# Designing a nanobody against an archaeal ArsR family regulator

A phenylalanine stands out from one helix of our target, with a methionine and a valine close by and basic side chains around them. This surface belongs to an ArsR family transcriptional regulator from a Candidatus Aenigmatarchaeota archaeon, and our binder is a nanobody. Every structure and effect discussed here comes from computation: plausible, but untested by experiment.

The target sequence: MSWRLFVSDSDPYRKLLREYEVLVLDFFEDRRGVWVTARDVWEYVDERLGGETGFPRMVILSLLKRLVEAGIIENRKEERAGRVYSYYLMPRT

The starting nanobody: EVQLVESGGGLVQAGGSLRLFCAASGFTLSNSDVAWLRQAPGKRREWVALILDDGETDYADSVKDRFTISRDNAKNTVSLQMNSLKPEDTAIYFCARMDDNFNILWGQGTQVTVSS

Predicted starting complex, target first:
């Protein structure tokens, strides 16, 4: 299965998307078997990229959707106090 | 030919309300994740709110409980209802959409000015 789900190397934006993809996968690899939120992922990436342009949350959510579609991570929704929360898991190998 | 156009900006007094609209032409927003961002003078562009294609929403902590993002598929628009406005909310507001291939389309922005 290809880890390069959707990103071309041909331009600066696509190069930045690859950096996001690498960090997101690194986050999950270190936390196999642990349920996490999109905010956990976003904070990890933001901390390492040192202040972004204000767009990484949408990028992170889109990457998470793609990783779920590819079967690389799992998604579970929980309802708390009338609000739905999404959790993500990379299973143990 | 494919574009997003923001509207609804203007001058409003602190404590007031304003509703912004993001209209798409040349494509359908219903299959897109859409975000609102803002940029104040001398500051970096910051995320404000987003709505996913399944209707899930999220907000920056600074605007949570004051702003509401919503989608109107019949009008091919996304809107941002802004209540209890503060001078700190003064900025150019942009909408953006990301497709399934991570292509980003930006609007041109609409000015919001909140007077004290």
């Amino acid at each position: 299965m290809s880890w390069r789900l959707f990103v071309s190397d041909s331009d600066p934006y696509r190069k930045l998307l690859r950096e996001y993809e690498v960090l997101v996968l690194d986050f999950f690899e270190d936390r196999r078997g642990v349920w996490v939120t999109a905010r956990d992922v976003w904070e990890y990436v933001d901390e390492r990229l040192g202040g972004e342009t204000g767009f990484p949350r949408m990028v992170i959510l889109s990457l998470l959707k793609r990783l779920v579609e590819a079967g690389i991570i799992e998604n579970r929704k929980e309802e708390r106090a009338g609000r739905v929360y999404s959790y993500y898991l990379m299973p143990r190998t | 030919e494919v574009q997003l156009v923001e509207s609804g900006g203007g001058l409003v007094q602190a404590g007031g309300s304003l509703r912004l609209f993001c209209a798409a032409s040349g494509f359908t927003l219903s299959n897109s994740d859409v975000a609102w961002l803002r940029q104040a003078p001398g500051k970096r562009r910051e995320w404000v709110a987003l709505i996913l294609d399944d209707g899930e929403t999220d907000y920056a902590d600074s605007v949570k409980d004051r702003f509401t993002i919503s989608r109107d598929n019949a009008k091919n628009t996304v809107s941002l209802q802004m209540n209890s406005l503060k001078p700190e909310d003064t900025a150019i507001y942009f909408c953006a959409r990301m497709d399934d291939n991570f292509n980003i389309l930006w609007g041109q922005g609409t000015q919001v000015t909140v007077s004290s």

Numbering runs sequentially along each chain, not by an antibody scheme. Every replacement is made in the binder, and each mutant is compared with the baseline, the best design so far.

## 1. I104L

What consequence does I104L have for predicted binding? Essentially none, so the baseline stays. In CDR3, leucine rests against the target's Y13 and F55 just as isoleucine does, although the binder's F102 loses touch with target F6. The patch seems to accept either shape of greasy side chain.

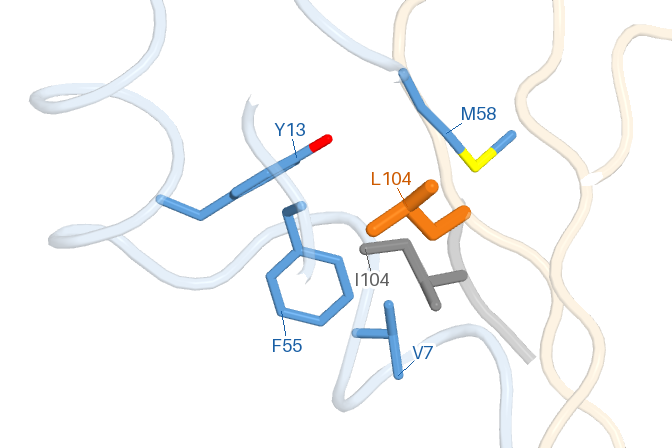
I104L beside target Y13, F55 and M58, with the old side chain gray, the new one orange and the target's residues blue. Each close-up shows one of several predicted models, with close polar atoms joined by dashes; the description keeps to bonds found in a majority of the models.

## 2. F102L

Would F102L be expected to strengthen the grip? No, it weakens it. The binder's F102, in CDR3, nestles among target F6, L17, S62, L63 and R66, while its backbone hydrogen-bonds to Y13. With leucine, the model cannot place the nanobody reliably. Leucine is hydrophobic too, so the pocket probably needs the size and flat face of a ring.

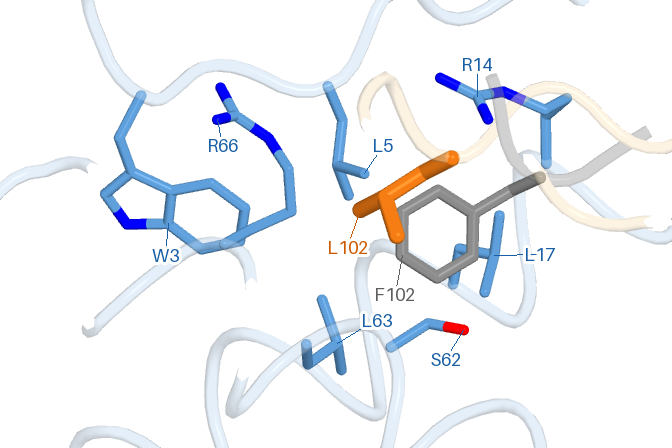
F102L among target L5, L17, S62, L63 and R66.

## 3. E56I + A96S + F102L + I104V

In which direction does this set push predicted binding? Downward, with no dependable pose. Isoleucine cannot keep the salt bridge from E56, in CDR2, to target K77. In CDR3, serine adds polarity where A96 grazes target M58, and valine offers less surface to Y13 and F55. F102L is costly by itself, so we learn little about the other three.

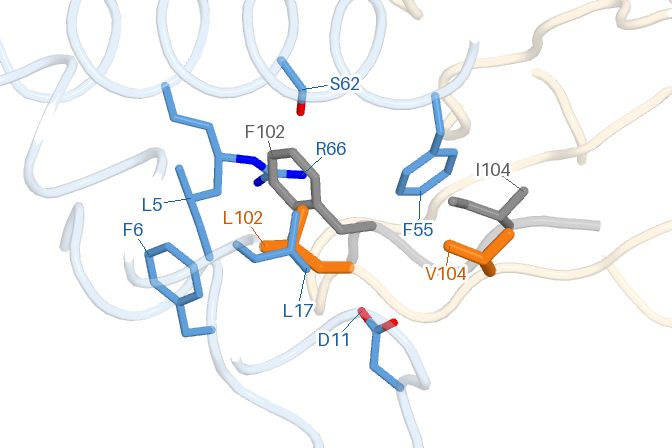
The F102L and I104V replacements, with target F6, L17, F55 and R66.

## 4. D33E + D53E + N103G + I104V

Is modelled binding preserved in this mutant? No, it is reduced, and the docking becomes uncertain. In the baseline, D33 of CDR1 hydrogen-bonds to target S62 and pairs with K65, which the binder's D53 only brushes. Glutamate keeps each charge but changes its reach. Glycine removes the side chain that bonds to target R14, and valine trims position 104. Any of these could contribute.

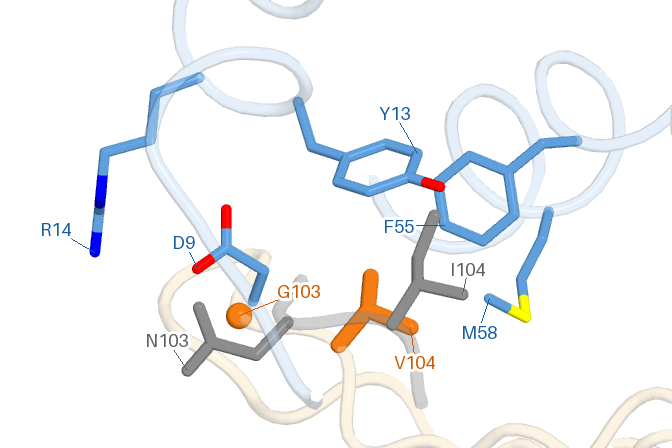
The I104V and N103G replacements near target Y13, R14 and F55.

## 5. D54N

What does D54N do to predicted binding? It weakens it and leaves the pose in doubt. D54, in CDR2, has only a glancing contact with target K77, which hardly explains the loss. Since asparagine keeps the shape and removes the charge, attraction to this basic region may matter even without close contact.

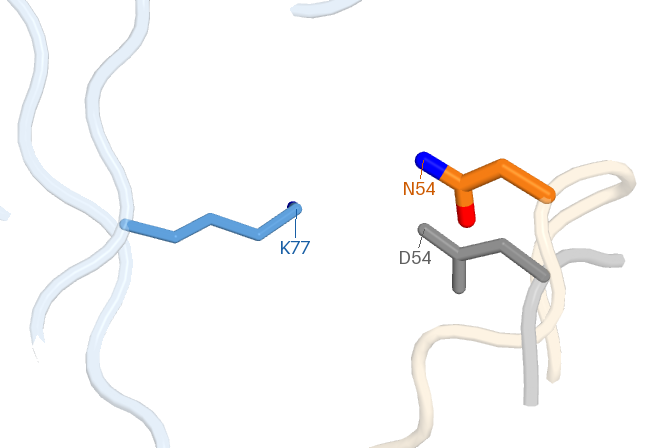
D54N next to target K77.

## 6. D33L + L50F + T57R + I104E

Would these replacements tighten the modelled grip? No, they loosen it, and no convincing complex emerges. Leucine forfeits the polar bonds of D33, phenylalanine adds bulk against target L61, and arginine puts a positive charge at a position with no steady contact. Glutamate brings a charge to the target's aromatic Y13 and F55. We cannot divide the blame.

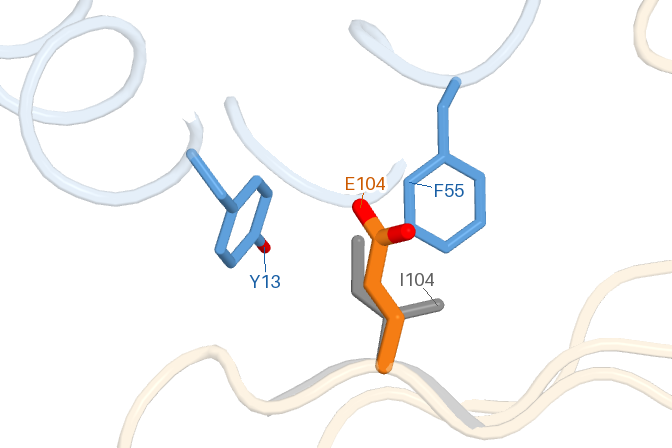
I104E by target Y13 and F55, with the mutant laid onto the earlier design's pose.

## 7. D58E + I104P

Which way does D58E + I104P move predicted binding? Upward, and this mutant becomes the baseline. In CDR2, position 58 trades its salt bridge with target R57 for contact with W42, which the binder's L50 now also reaches. Proline keeps the contacts with target Y13 and F55. Its ring suits aromatic faces and may stiffen CDR3, but neither replacement is tested alone.

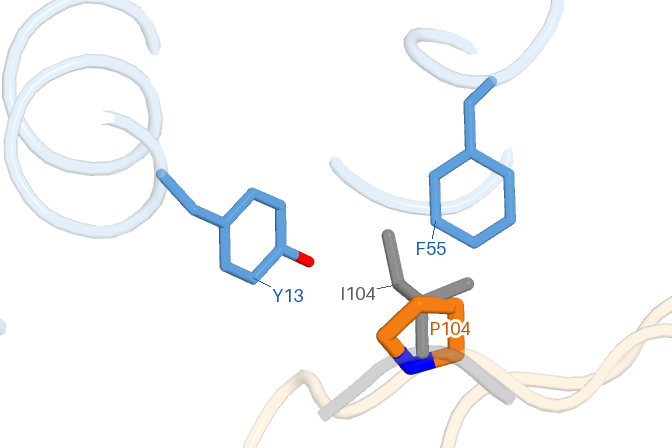
I104P against target Y13 and F55.

## 8. L52F + D54E + E56D + N103H

Does predicted binding survive these four replacements? It falls sharply, and the model finds no settled arrangement. In the new baseline, the binder's D54 pairs with target K77, while E56 lies along the strand from V84 to S86 and hydrogen-bonds to S86. Both acids change length here. Meanwhile, rings replace L52, against target L61, and N103, bonded to target R14. No single cause can be picked out.

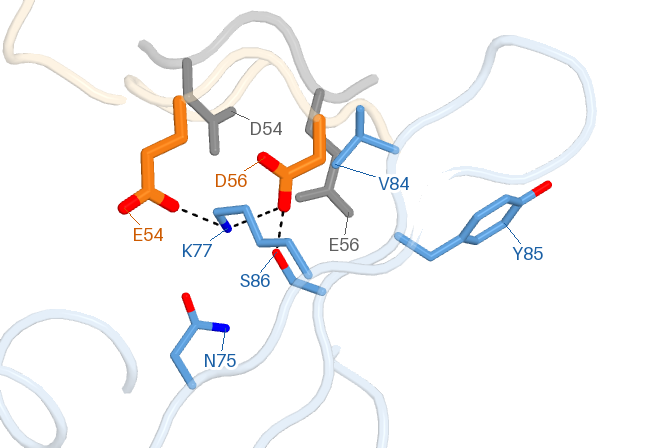
The E56D and D54E replacements near target K77, V84, Y85 and S86.

## 9. R97L + N103Q

What follows for modelled binding from R97L + N103Q? It becomes much weaker, with no trustworthy pose. Both positions lie in CDR3. R97 scarcely meets target M58, though it may help shape its own loop. Glutamine retains the amide of N103 but could overshoot target R14. All three mutants altering position 103 fare poorly, always with other replacements present.

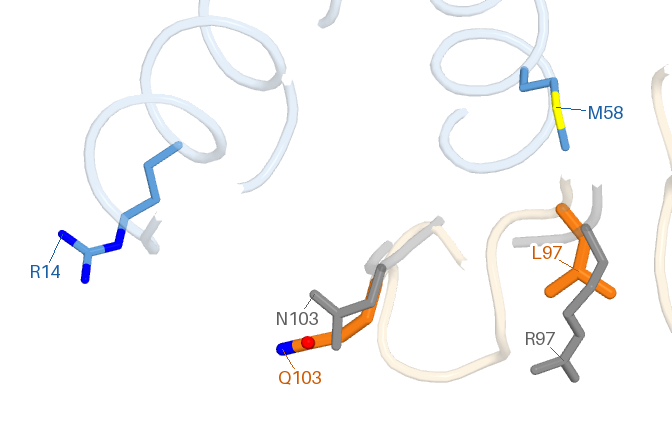
N103Q + R97L, with target R14 and M58.

## 10. D33E + D54N + E56M + F102I

Should we expect this combination to strengthen binding? No, the predicted grip is far weaker and the placement unreliable. It lengthens the acid facing target K65, neutralizes the one facing K77 and removes the carboxylate that bonds to S86. It also takes the ring out of the pocket by target L17 and L63. Earlier single replacements make positions 54 and 102 reasonable suspects.

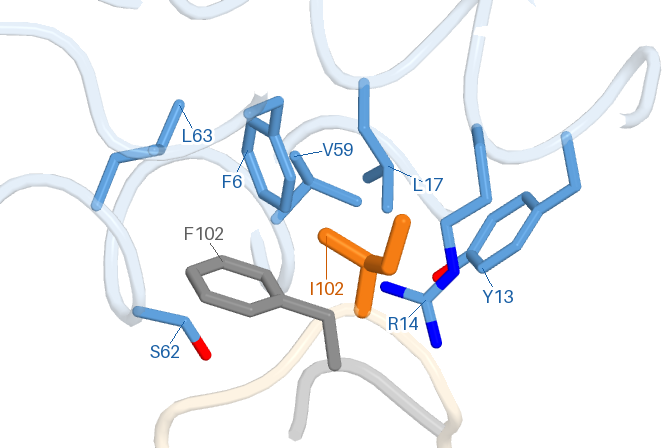
F102I among target F6, L17, V59 and L63, with the mutant laid onto the earlier design's pose.

## 11. D33E + E56D

Where does D33E + E56D take predicted binding? Downward. E33 keeps the salt bridge to target K65. The shorter D56 gains one to K77 but gives up the packing along target V84, Y85 and S86, along with the hydrogen bonds to S86. In this pose, the new ion pair may not repay the lost strand contacts, though D33E could share the cost.

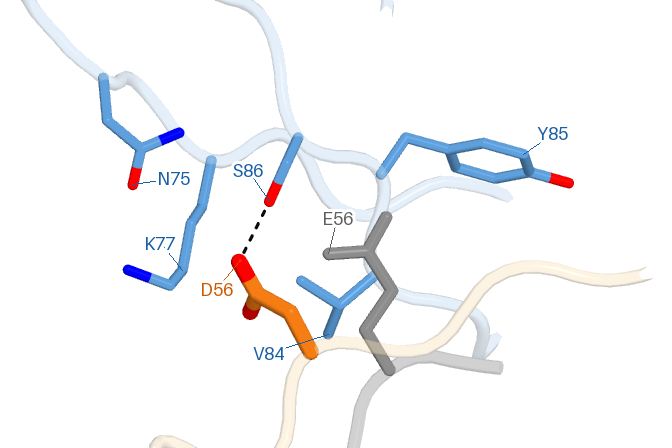
E56D beside target K77, V84, Y85 and S86.

## 12. S32D + L52F + E56D + M98L

Is computed binding preserved here? Preserved and greatly improved, so all four replacements enter the baseline. The nanobody shifts on the target. Its F52 spans target L61 and K65, and D56 leaves the strand to pair with both K65 and K77. In CDR3, L98 keeps methionine's contacts with target F55, M58 and V59, while D32, in CDR1, makes no lasting contact.

Elsewhere, the binder's D33 bonds to target S62 and R66, and the backbone of framework R45 reaches target T53. The binder's D53 and D54 lose their salt bridges, and L50 leaves target W42. Notice that L52F and E56D both appear in earlier losing mutants: their value may depend on their companions and on the pose.

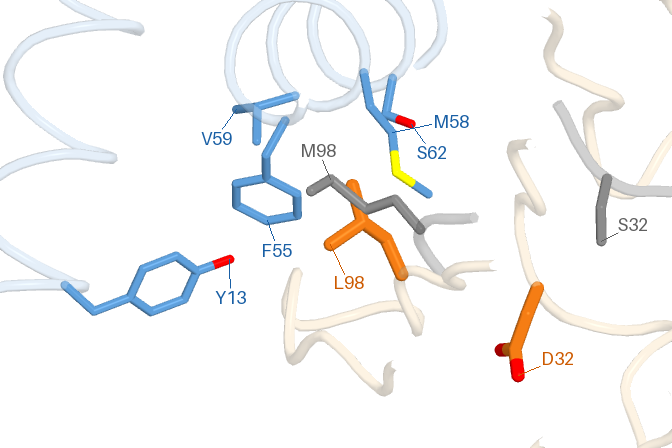
The M98L and S32D replacements, with target F55, M58, V59 and S62.

## 13. L50F + F52L

What is the predicted consequence of swapping these two CDR2 residues? Binding becomes much weaker. F50 touches target M58 and L61 as leucine does, but L52 holds only K65, losing L61. Framework R44 and R45 also lose their hydrogen bonds to the target loop from G51 to G54. New polar contacts to target K65 and S86 do not compensate. Where the ring sits apparently matters.

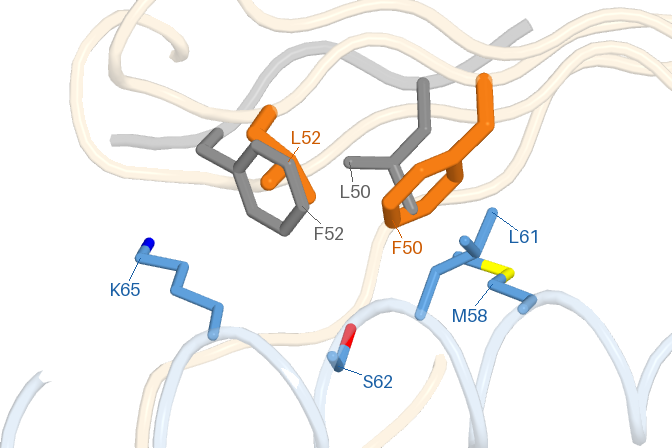
L50F + F52L against target M58, L61 and K65.

## 14. F102D

Would F102D strengthen the modelled grip? No, it weakens it severely. Aspartate forms a salt bridge with target R66, but of the ring's many packing partners it keeps only L17, and the backbone bond to Y13 disappears. Framework contacts with target W42 and T53 go too. As with leucine, the likely problem is an underfilled pocket, now compounded by a charge in greasy surroundings.

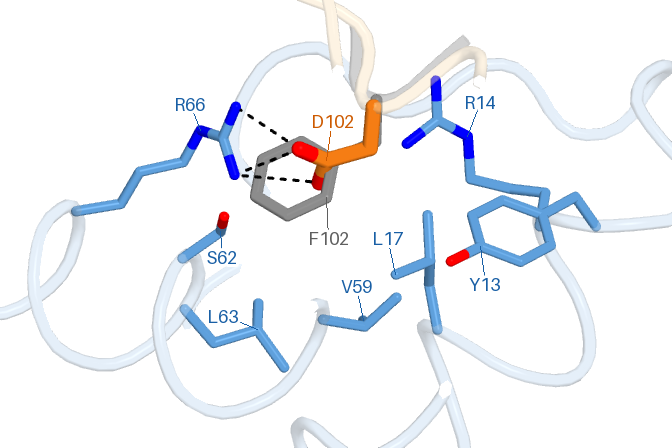
F102D among target Y13, L17, V59, L63 and R66.

## 15. A96V

In which direction does A96V push computed binding? Upward, and we carry it forward. Alanine, at the base of CDR3, touches only target M58, whereas valine reaches F55 as well. Framework L37 also gains contact with F55, and the backbone of the binder's T57 bonds to target K77. The two extra methyl groups probably fill spare room in the hydrophobic center.

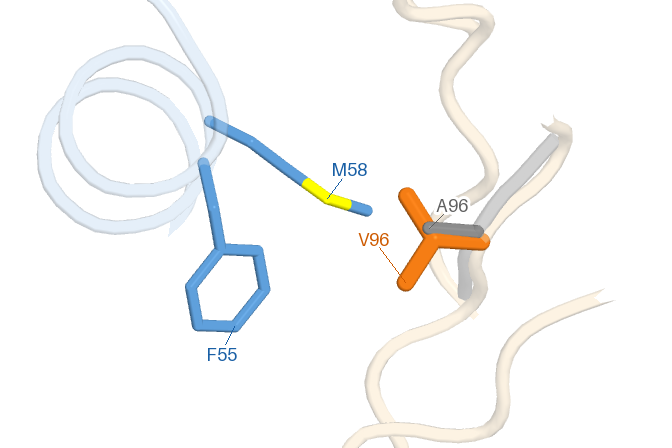
A96V against target F55 and M58.

## 16. D33E + L50Y + D56E + L98F

Is predicted binding maintained in this mutant? No, it drops steeply, and the pose cannot be pinned down. Every side chain grows. The baseline's D33 already reaches target S62 and R66, and D56 reaches K65 and K77, so longer acids may fit poorly. Rings at 50 and 98 may crowd target M58. These remain guesses, since all four change together.

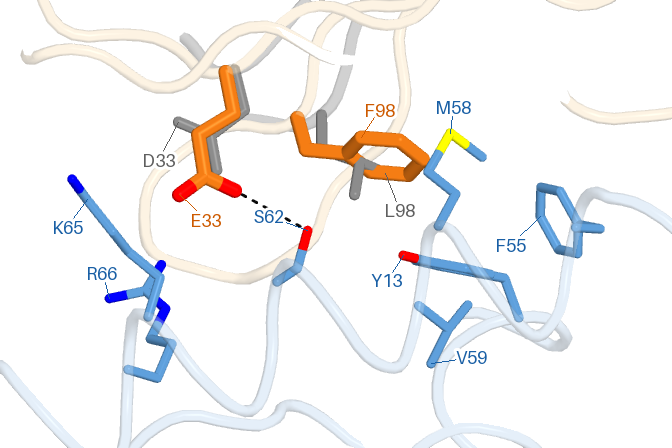
The L98F and D33E replacements near target F55, M58, S62 and R66.

## What does this target want from a binder?

The best design is mutant 15, carrying S32D, L52F, E56D, D58E, A96V, M98L and I104P. Its interface is modelled with confidence, and its predicted binding is far better than at the start.

Its sequence: EVQLVESGGGLVQAGGSLRLFCAASGFTLSNDDVAWLRQAPGKRREWVALIFDDGDTEYADSVKDRFTISRDNAKNTVSLQMNSLKPEDTAIYFCVRLDDNFNPLWGQGTQVTVSS

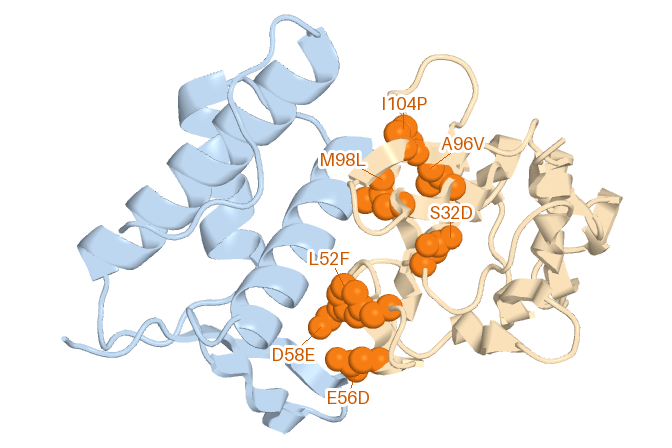
The whole final complex, with the target pale blue, the binder pale orange and the side chains that differ from the start as orange spheres.

The predictions favor a closely fitted hydrophobic center. The binder's F102 fills the pocket lined by target L5, F6, L17, V59 and L63. Compact nonpolar side chains, V96, L98 and P104, join framework L37 and W106 around target F55. Leucine at 50 and phenylalanine at 52 cover target L61.

Around that center, they favor acids facing the target's basic residues: binder D33 and D53 toward R66, D54 and D56 toward K65, and D56 and E58 toward K77. Framework D61 and D65 pair with target R39 and R83, N103 bonds to target R14, and binder residues 44 to 47 hold the target loop around T53.

The clearest things to avoid, by these predictions, are a smaller or charged residue at 102, neutralizing D54, and swapping the side chains at 50 and 52. Lengthening D33 and replacing N103 also look unpromising, although that evidence comes only from combined replacements.